# Designing a nanobody against the ribosomal subunit interface protein

The target is the ribosomal subunit interface protein from the pseudomallei group.

Target sequence: MKLPLEISIQGMPRSAALEEAIARHAAKLERYCAEIIRCRVSVILDDKHKHQGKPFDVHVDVTIPGREIVSNRESDEDVYVALRDAFGNAERMLDDAASKRRDQTRRSA

Starting nanobody, numbered sequentially along the chain: AVQLQASGGGFVQPGGSLRLSCAASGFTFSKYSMNWFRQAPGKEREFVSEIGLTGYITYYADSVKGRFTISRDNSKNTVYLQMNSLRAEDTATYYCAKDNLGDRGAGADYYWGQGTQVTVSS

Here is the predicted structure of the unmutated complex.
């Protein structure tokens, strides 16, 4: 089932390139875990007056049956790097959840 | 610069096994998923397998599922493909690839290494 993908972009214009990158990250997670019910991605450009720092803030929220995997907030000077890192953290959390199911199945037999 | 060097191909009889390796450099290996693709002469390049950042989550094309196993060693910047129960239709050049998603300013979907030839024949 193709999961719903909710994208929220604040403090910056929407762009086709950014939305495509988000969709590609989400599709990768869906291939990894067919049980995903919903994926929400929030991108915030926080402070346009900052001279130095990490103005882009990315949050990924993934729902699977019986739980919500929240929130791989990452900040970076480059929004695409922040996206990569936020989705990487989501993947690690999904992998941990899948590993626990595999262990429980194997041990319960 | 990104470099991907696939190796371990060769000639093998049907039912045989091969293990491919792909040594990677020029990027933070542990932050990217890695892929194997293959291309037979006159055919389009096709997906074979994908492995996530940590090595626990894997995905396979239906044609190889149950016969091929992808793995990675992040300490050696290397991805592997163990190919068992090989068939004539597995004959192809095998390529490892890095997903460019997450690179600053990336335009291409994948960065491709040089391939290694796998030939399965009687």
């Amino acid at each position: 089932m193709k999961l719903p993908l909710e994208i929220s972009i604040q403090g910056m214009p929407r762009s086709a390139a950014l939305e495509e990158a988000i969709a590609r990250h989400a599709a990768k997670l869906e291939r990894y875990c067919a049980e995903i019910i919903r994926c929400r991605v929030s991108v915030i450009l926080d402070d346009k007056h900052k001279h130095q720092g990490k103005p882009f803030d990315v949050h990924v929220d993934v729902t699977i049956p019986g739980r919500e995997i929240v929130s791989n907030r990452e900040s970076d000077e480059d929004v695409y790097v922040a996206l990569r890192d936020a989705f990487g953290n989501a993947e690690r959390m999904l992998d941990d959840a899948a590993s626990k199911r595999r262990d429980q199945t194997r041990r319960s037999a | 610069a990104v470099q991907l060097q696939a190796s371990g191909g060769g000639f093998v009889q049907p039912g045989g096994s091969l293990r491919l390796s792909c040594a990677a450099s020029g990027f933070t290996f542990s932050k990217y998923s890695m892929n194997w693709f293959r291309q037979a002469p006159g055919k389009e390049r096709e997906f074979v397998s994908e492995i996530g950042l940590t090595g626990y989550i894997t995905y396979y094309a239906d044609s190889v599922k149950g016969r091929f196993t992808i793995s990675r060693d992040n300490s050696k910047n290397t991805v592997y493909l163990q190919m068992n129960s090989l068939r004539a239709e597995d004959t192809a050049t095998y390529y490892c690839a890095k997903d460019n998603l997450g690179d600053r300013g990336a335009g291409a979907d994948y960065y491709w290494g040089q391939g290694t030839q796998v030939t399965v024949s009687s």

All structures and binding outcomes here are computed predictions, not measurements.

## CDR1 and CDR3

With Tyr32→Met in its CDR1 and Arg104→Ile in its CDR3, is the nanobody a better binder, a worse binder, or equivalent?

Prediction: A worse binder, so the starting design remains the running best. Originally, binder Tyr32 lies against target Arg84 and hydrogen-bonds to it, while binder Arg104 rests on target Asp78. Both mutations remove polar groups beside charged target residues, but the new design cannot be placed reliably, and neither can be blamed alone.

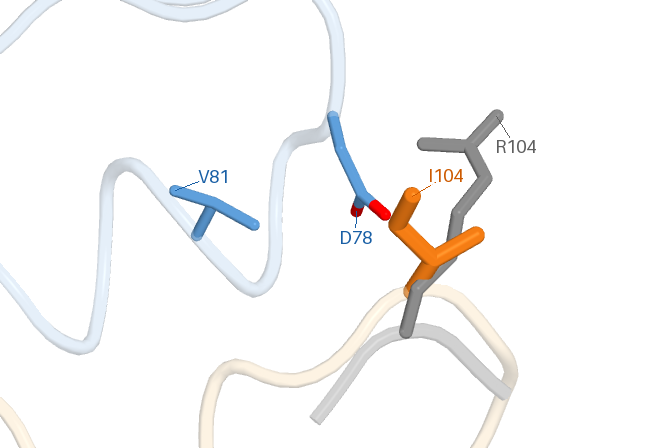
Arg104→Ile near target Asp78 and Val81, with the old side chain gray, the new one orange and target residues blue. Throughout, dashed lines are the polar contacts of just the one model drawn; a bond that most other predictions lack is treated as absent in the text.

Does Ala108→Gly in CDR3 favour or disfavour binding?

Prediction: It favours binding, and this design becomes the running best. Alanine has no lasting contact with the target, whereas Gly108 hydrogen-bonds to target Arg24 through its backbone. Glycine allows backbone angles that other residues resist, which may let the loop turn toward the arginine.

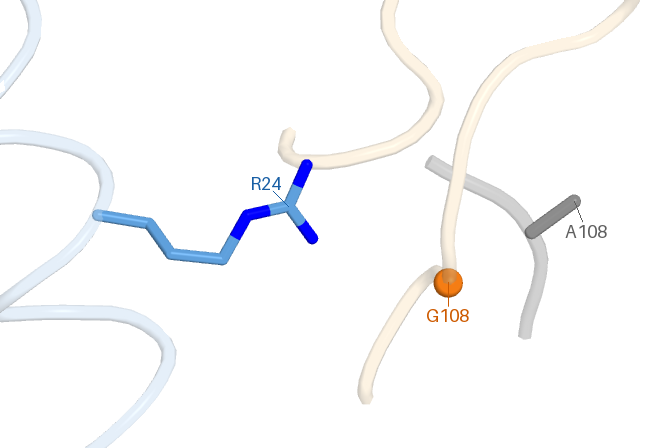
Ala108→Gly beside target Arg24.

Is the design with Ser30→Asn in CDR1 likely to gain or lose affinity?

Prediction: Likely neither; affinity probably holds, and Ser30 stays. Serine only grazes target Arg92, and asparagine finds no steady partner, so this position seems peripheral. Elsewhere, binder Tyr56 loses its hydrogen bond and packing with target Arg102 at no evident cost.

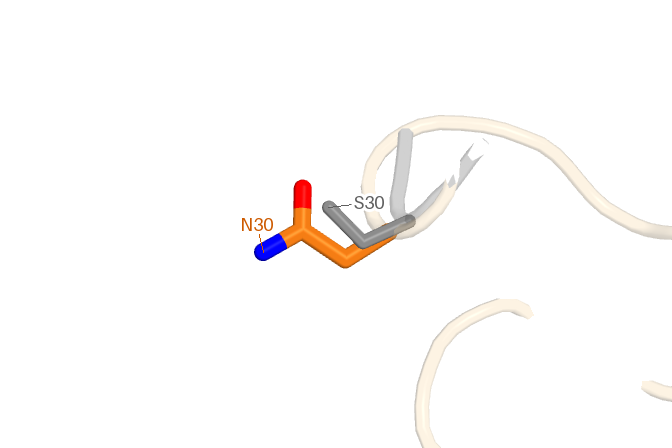
Ser30→Asn, with no target residue near enough to draw.

Is binding gained or reduced with Arg104→His in CDR3?

Prediction: Reduced, so the running best keeps Arg104. Arginine lies across target Asp78, in a loop, and Val81, in the adjoining helix. The shorter histidine makes a hydrogen bond to Asp78 but gives up both packing contacts, apparently a poor trade in this design.

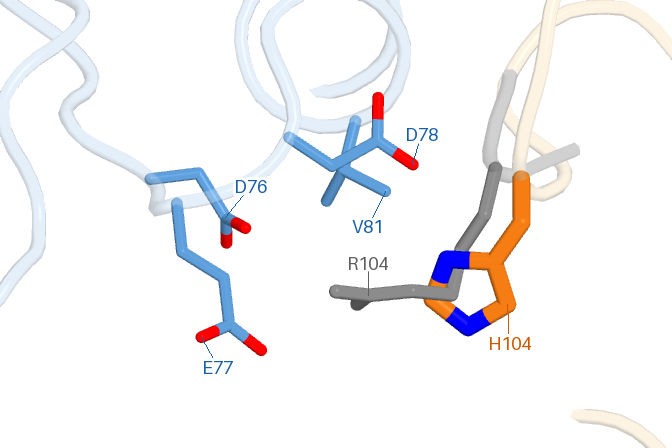
Arg104→His among target Asp76, Glu77, Asp78 and Val81.

## CDR3 and the helix around target Arg24

If a design with Leu101→Phe were built, would it beat the running best?

Prediction: Probably not; it would fall short, and Leu101 stays. This CDR3 leucine nestles against target Ala21, Arg24 and His25, on neighbouring turns of one helix. Phenylalanine keeps the last two but loses Ala21, suggesting that a flat ring fits this surface less well than a branched chain.

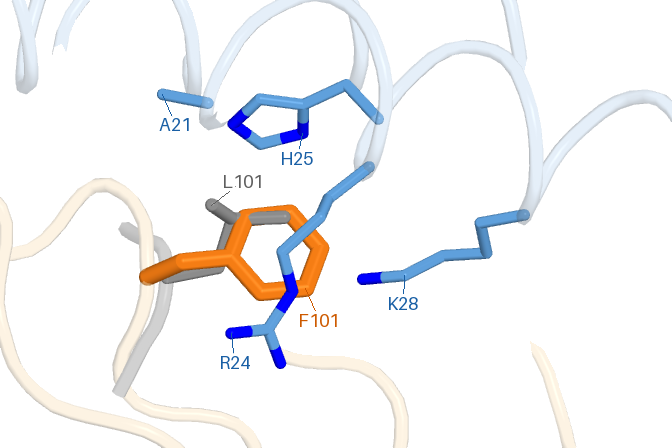
Leu101→Phe facing target Ala21, Arg24, His25 and Lys28.

Is the nanobody a worse binder than the running best after Leu101→Pro?

Prediction: Yes, it binds far worse, and the mutation is dropped. No dependable bound arrangement emerges. Proline lacks leucine's reach toward target Ala21, Arg24 and His25, and it also constrains the backbone; either effect could be responsible.

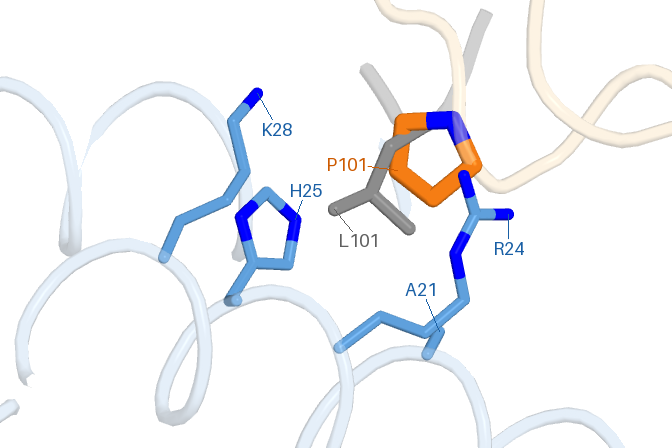
Leu101→Pro laid onto the earlier design's pose, by target Ala21, Arg24, His25 and Lys28.

## Binder positions 56, 104 and 106

Do Tyr56→Phe in CDR2 and Arg104→Val in CDR3 together make a better, worse or equivalent binder?

Prediction: A far worse binder, and neither is kept. In the running best, binder Tyr56 lies along target Asp95, Ala98 and Arg102, hydrogen-bonding to the last, while binder Arg104 covers target Asp78 and Val81. The mutations remove a hydroxyl and a long charged chain, but the resulting complex is too uncertain to show which loss matters.

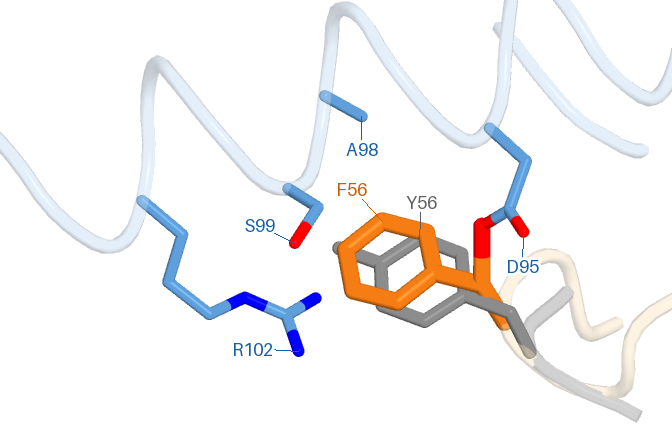
Tyr56→Phe near target Asp95, Ala98, Ser99 and Arg102.

Is binding favoured or disfavoured by Ala106→Pro in CDR3?

Prediction: It is favoured, and Pro106 joins Gly108 in the running best. Alanine merely brushes target Ala17 and Tyr80. Proline settles against both and adds a backbone hydrogen bond to target Arg24, although binder Tyr56 slips off target Arg102. The ring plausibly fills space while holding the loop in a useful shape.

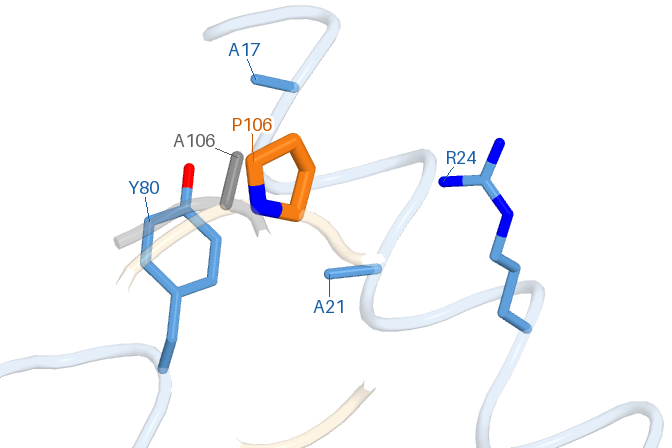
Ala106→Pro among target Ala17, Ala21, Arg24 and Tyr80.

Is Tyr56→Phe on its own likely to raise or lower affinity?

Prediction: Likely neither, and the running best retains Tyr56. Both rings rest on target Asp95. Phenylalanine also reaches target Arg102, while binder Leu53 loses touch with target Arg92. The hydroxyl seems dispensable here, which casts suspicion on Arg104→Val in the earlier pair, though that design lacks Pro106.

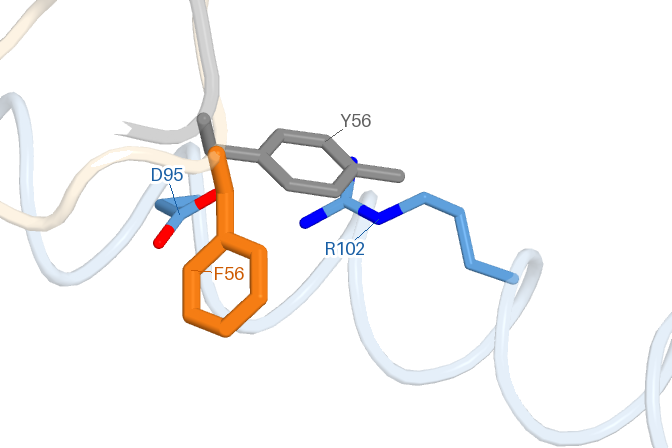
Tyr56→Phe beside target Asp95 and Arg102.

With Arg104→Tyr, is binding gained or reduced?

Prediction: Greatly reduced, so Arg104 stays. In the running best, arginine forms a salt bridge with target Glu77 and leans on Asp78. Tyrosine keeps only the Asp78 contact, and binder Pro106 comes away from target Ala17. A bulky neutral ring may suit this acidic loop poorly and disturb the neighbouring stretch of CDR3.

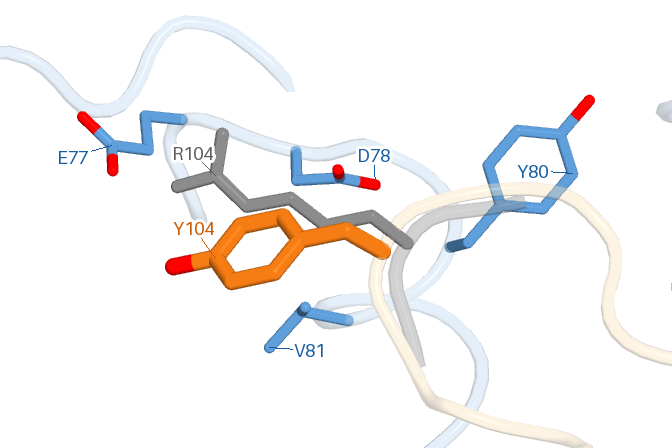
Arg104→Tyr near target Glu77, Asp78, Tyr80 and Val81.

## Along the target helix from Tyr80 to Arg102

Would a design built with Lys31→Asp in CDR1 and Tyr56→Arg in CDR2 beat the running best?

Prediction: Probably not; it would fall short, and both are set aside. Binder Lys31 pairs with target Asp85 while lying against the like-charged Arg84. Aspartate reverses this, forming salt bridges with target Arg84 and Arg92 but sitting close to Asp85. Binder Arg56 adds a salt bridge to the existing packing on target Asp95.

Meanwhile, binder Arg104 gains packing on target Glu77, and binder Leu53 and Thr54 both lose target Arg92. Charges must shed water to pair, so the new bridges may not repay these losses, though the two mutations cannot be judged separately.

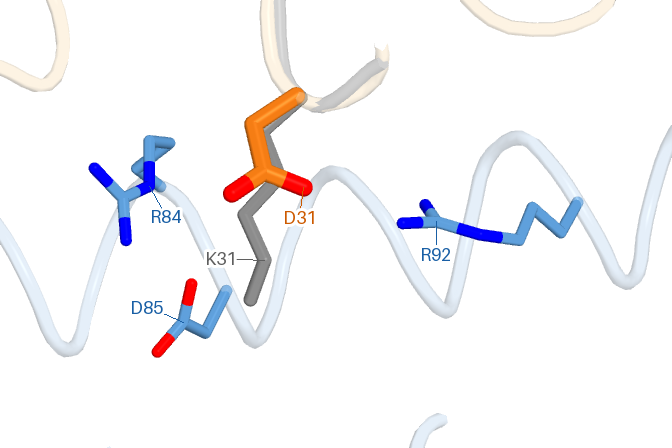
Lys31→Asp among target Arg84, Asp85 and Arg92.

After Ile57→Thr in CDR2 and Arg104→Lys in CDR3, is the nanobody a worse binder than the running best?

Prediction: No, it binds better, and both are carried forward. Threonine preserves isoleucine's packing against target Tyr32 and adds a hydrogen bond to target Asp95, as a branched side chain with a hydroxyl can. Lysine stays on target Asp78 but lacks arginine's bridge to Glu77. Binder Tyr56 gains target Ala98, while binder Leu53 loses target Arg92. The new hydrogen bond is a plausible contributor, but no design isolates it.

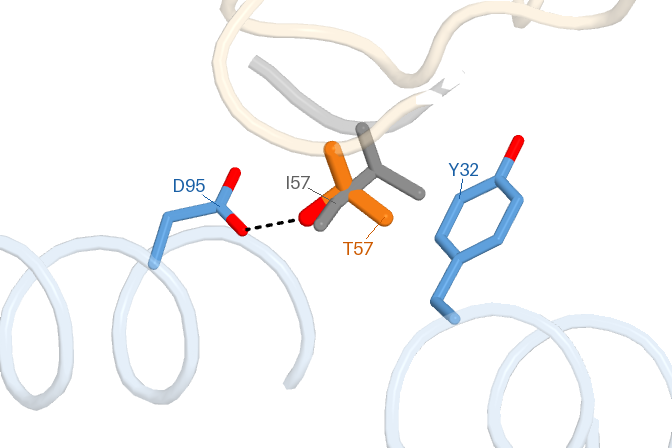
Ile57→Thr beside target Tyr32 and Asp95.

Does Gly105→Met in CDR3 give a better binder, a worse one, or an equivalent one?

Prediction: A worse one, so Gly105 remains. Methionine turns a glancing touch on target Tyr80 into real packing, but its neighbours pay. Binder Leu101 loses target Ala21, and binder Pro106 loses both target Ala17 and its hydrogen bond to target Arg24. Making room for the side chain probably shifts the loop.

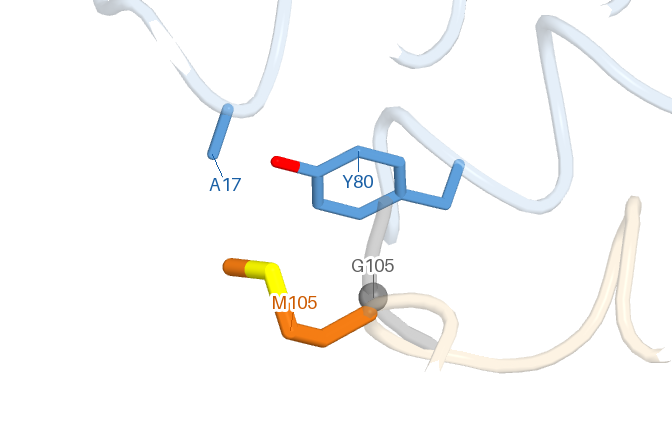
Gly105→Met near target Ala17 and Tyr80.

Do Leu53→Ile in CDR2 and Lys104→His in CDR3 favour or disfavour binding?

Prediction: They favour it, and this design becomes the running best. Isoleucine retains leucine's packing on target Gly88 and Glu91 and the backbone hydrogen bond to Glu91, and it adds target Arg92. Histidine rests on target Asp78 as lysine does, but also hydrogen-bonds to it and reaches target Tyr80. Neither mutation earns the credit alone, especially as histidine falls short of arginine in an earlier setting.

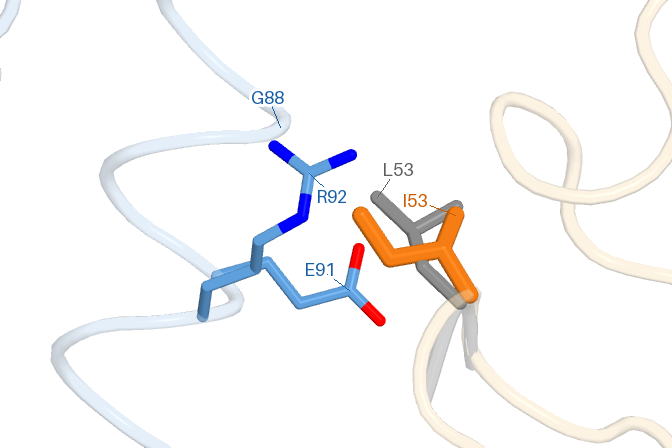
Leu53→Ile facing target Gly88, Glu91 and Arg92.

## Along the target helix from Ala17 to Tyr32

Is the design with Glu50→Arg in CDR2 likely to gain or lose affinity?

Prediction: Likely to lose a great deal, and Glu50 stays. Glutamate forms a salt bridge with target Arg31 and both touches and hydrogen-bonds to target Tyr32. The arginine design has no trustworthy placement, but a positive charge facing Arg31 would be expected to turn attraction into repulsion.

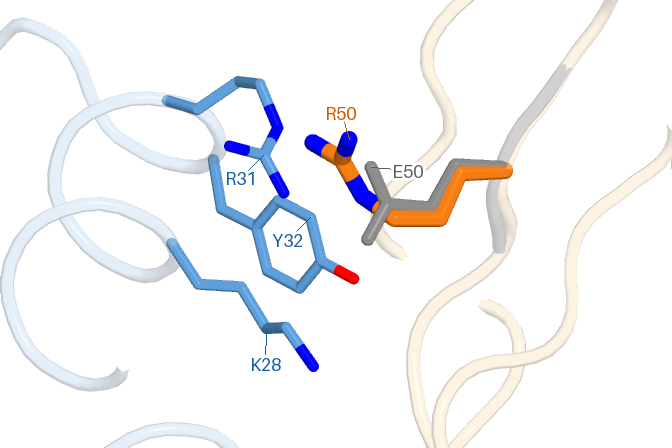
Glu50→Arg laid onto the earlier design's pose, by target Lys28, Arg31 and Tyr32.

Is binding gained or reduced with Leu101→Tyr in CDR3?

Prediction: Sharply reduced, leaving the running best unchanged. Tyrosine keeps target His25 but trades Ala21 and Arg24 for Lys28, further along the helix. Binder His104 also loses its hold on target Asp78, and binder Pro106 its hydrogen bond to target Arg24. A mismatch at position 101 appears to spread through the loop.

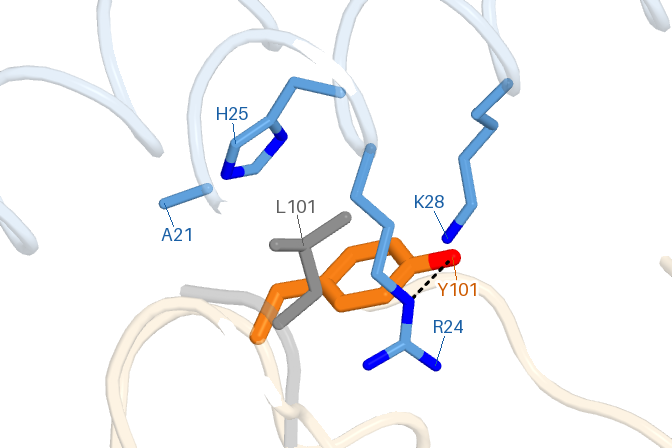
Leu101→Tyr near target Ala21, Arg24, His25 and Lys28.

Assuming a design with Glu50→Trp in CDR2 and Asp99→Glu in CDR3 were built, would it outdo the running best?

Prediction: Probably not; it would bind less well, and neither is kept. Tryptophan lies against target Arg31 and Tyr32 without glutamate's salt bridge or hydrogen bond. Binder Glu99 pairs with Arg31 instead, abandoning aspartate's partner, target Lys28.

The backbone hydrogen bond of binder Ile53 moves from target Glu91 to target Tyr32, binder Leu101 trades target Arg24 for Lys28, and binder Tyr59 loses target Arg31. Together these changes suggest a shifted interface, which either mutation could cause.

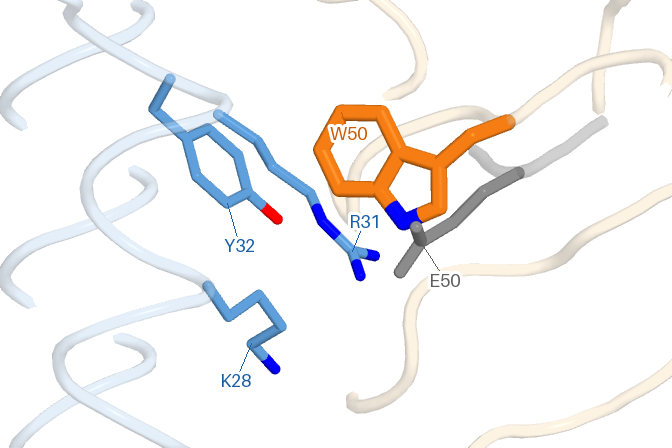
Glu50→Trp facing target Lys28, Arg31 and Tyr32.

Does Pro106→Leu in CDR3 leave the nanobody a worse binder than the running best?

Prediction: Yes, far worse, so Pro106 is retained. Proline here sits against target Ala17 and Glu20, with its backbone bonded to target Arg24. Leucine holds no stable contact, and a new salt bridge from binder Asp109 to Arg24 does not make up for it. Proline's compact, rigid shape seems to matter more than hydrophobic bulk.

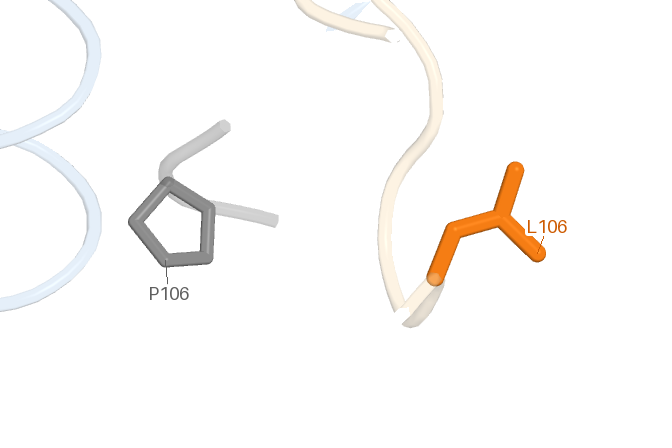
Pro106→Leu, with the old binder laid onto the new pose and no target residue near enough to draw.

Is the binder better, worse or equivalent with Leu101→Val?

Prediction: Far worse, and Leu101 stays. One carbon shorter, valine touches target Arg24 but misses Ala21 and His25. Again binder His104 lets go of target Asp78, and binder Pro106 loses its bond to Arg24. Since both larger and smaller replacements fall short, leucine's particular length and shape probably seat the loop.

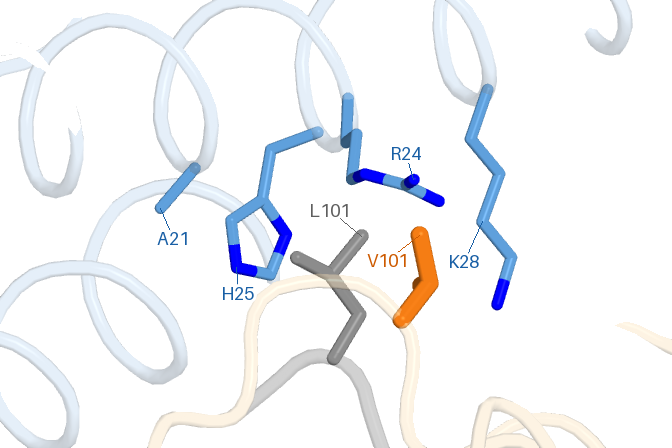
Leu101→Val beside target Ala21, Arg24, His25 and Lys28.

## The whole interface

The best design overall carries Leu53→Ile, Ile57→Thr, Arg104→His, Ala106→Pro and Ala108→Gly. It is predicted to bind far better than the starting nanobody, and its interface is modelled with confidence.

Final sequence: AVQLQASGGGFVQPGGSLRLSCAASGFTFSKYSMNWFRQAPGKEREFVSEIGITGYTTYYADSVKGRFTISRDNSKNTVYLQMNSLRAEDTATYYCAKDNLGDHGPGGDYYWGQGTQVTVSS

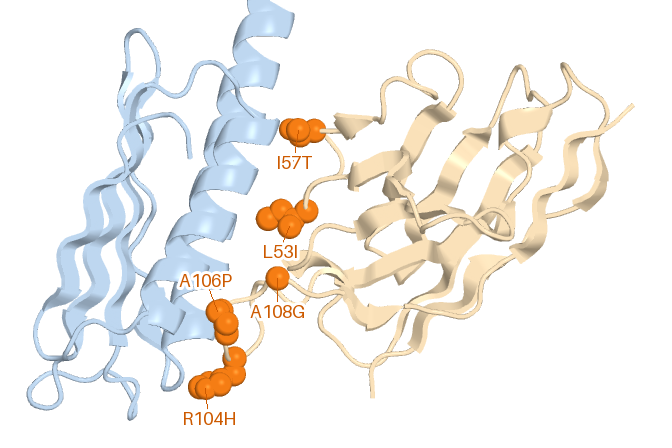
The final complex, with the target pale blue, the binder pale orange and side chains that differ from the start as orange spheres.

What does this target want from a binder? Along its helix from Ala17 to Tyr32, the predictions favour close fit and complementary charge. That means leucine at binder position 101, proline at 106, glycines at 105 and 108, and the acidic Glu50 and Asp99 facing target Arg31 and Lys28.

On the other helix, the favoured design sets a branched hydrophobic residue, binder Ile53, against target Gly88, Glu91 and Arg92. The small polar Thr54 and Thr57 of the binder hydrogen-bond to target Asp95, and position 56 takes an aromatic ring, with tyrosine and phenylalanine about even. Binder Lys31 and Tyr32 hold target Asp85 and Arg84. Beside target Asp78, position 104 does best with arginine, lysine or histidine, the choice apparently depending on the rest of the design.

The predictions argue against replacing binder Leu101, adding bulk at 105 or 106, putting a positive charge at 50, or placing tyrosine at 104. Isoleucine and valine at 104 are suspect too, though they appear only alongside other mutations. Above all, they favour new contacts that leave CDR3 seated against target Arg24 and its neighbours.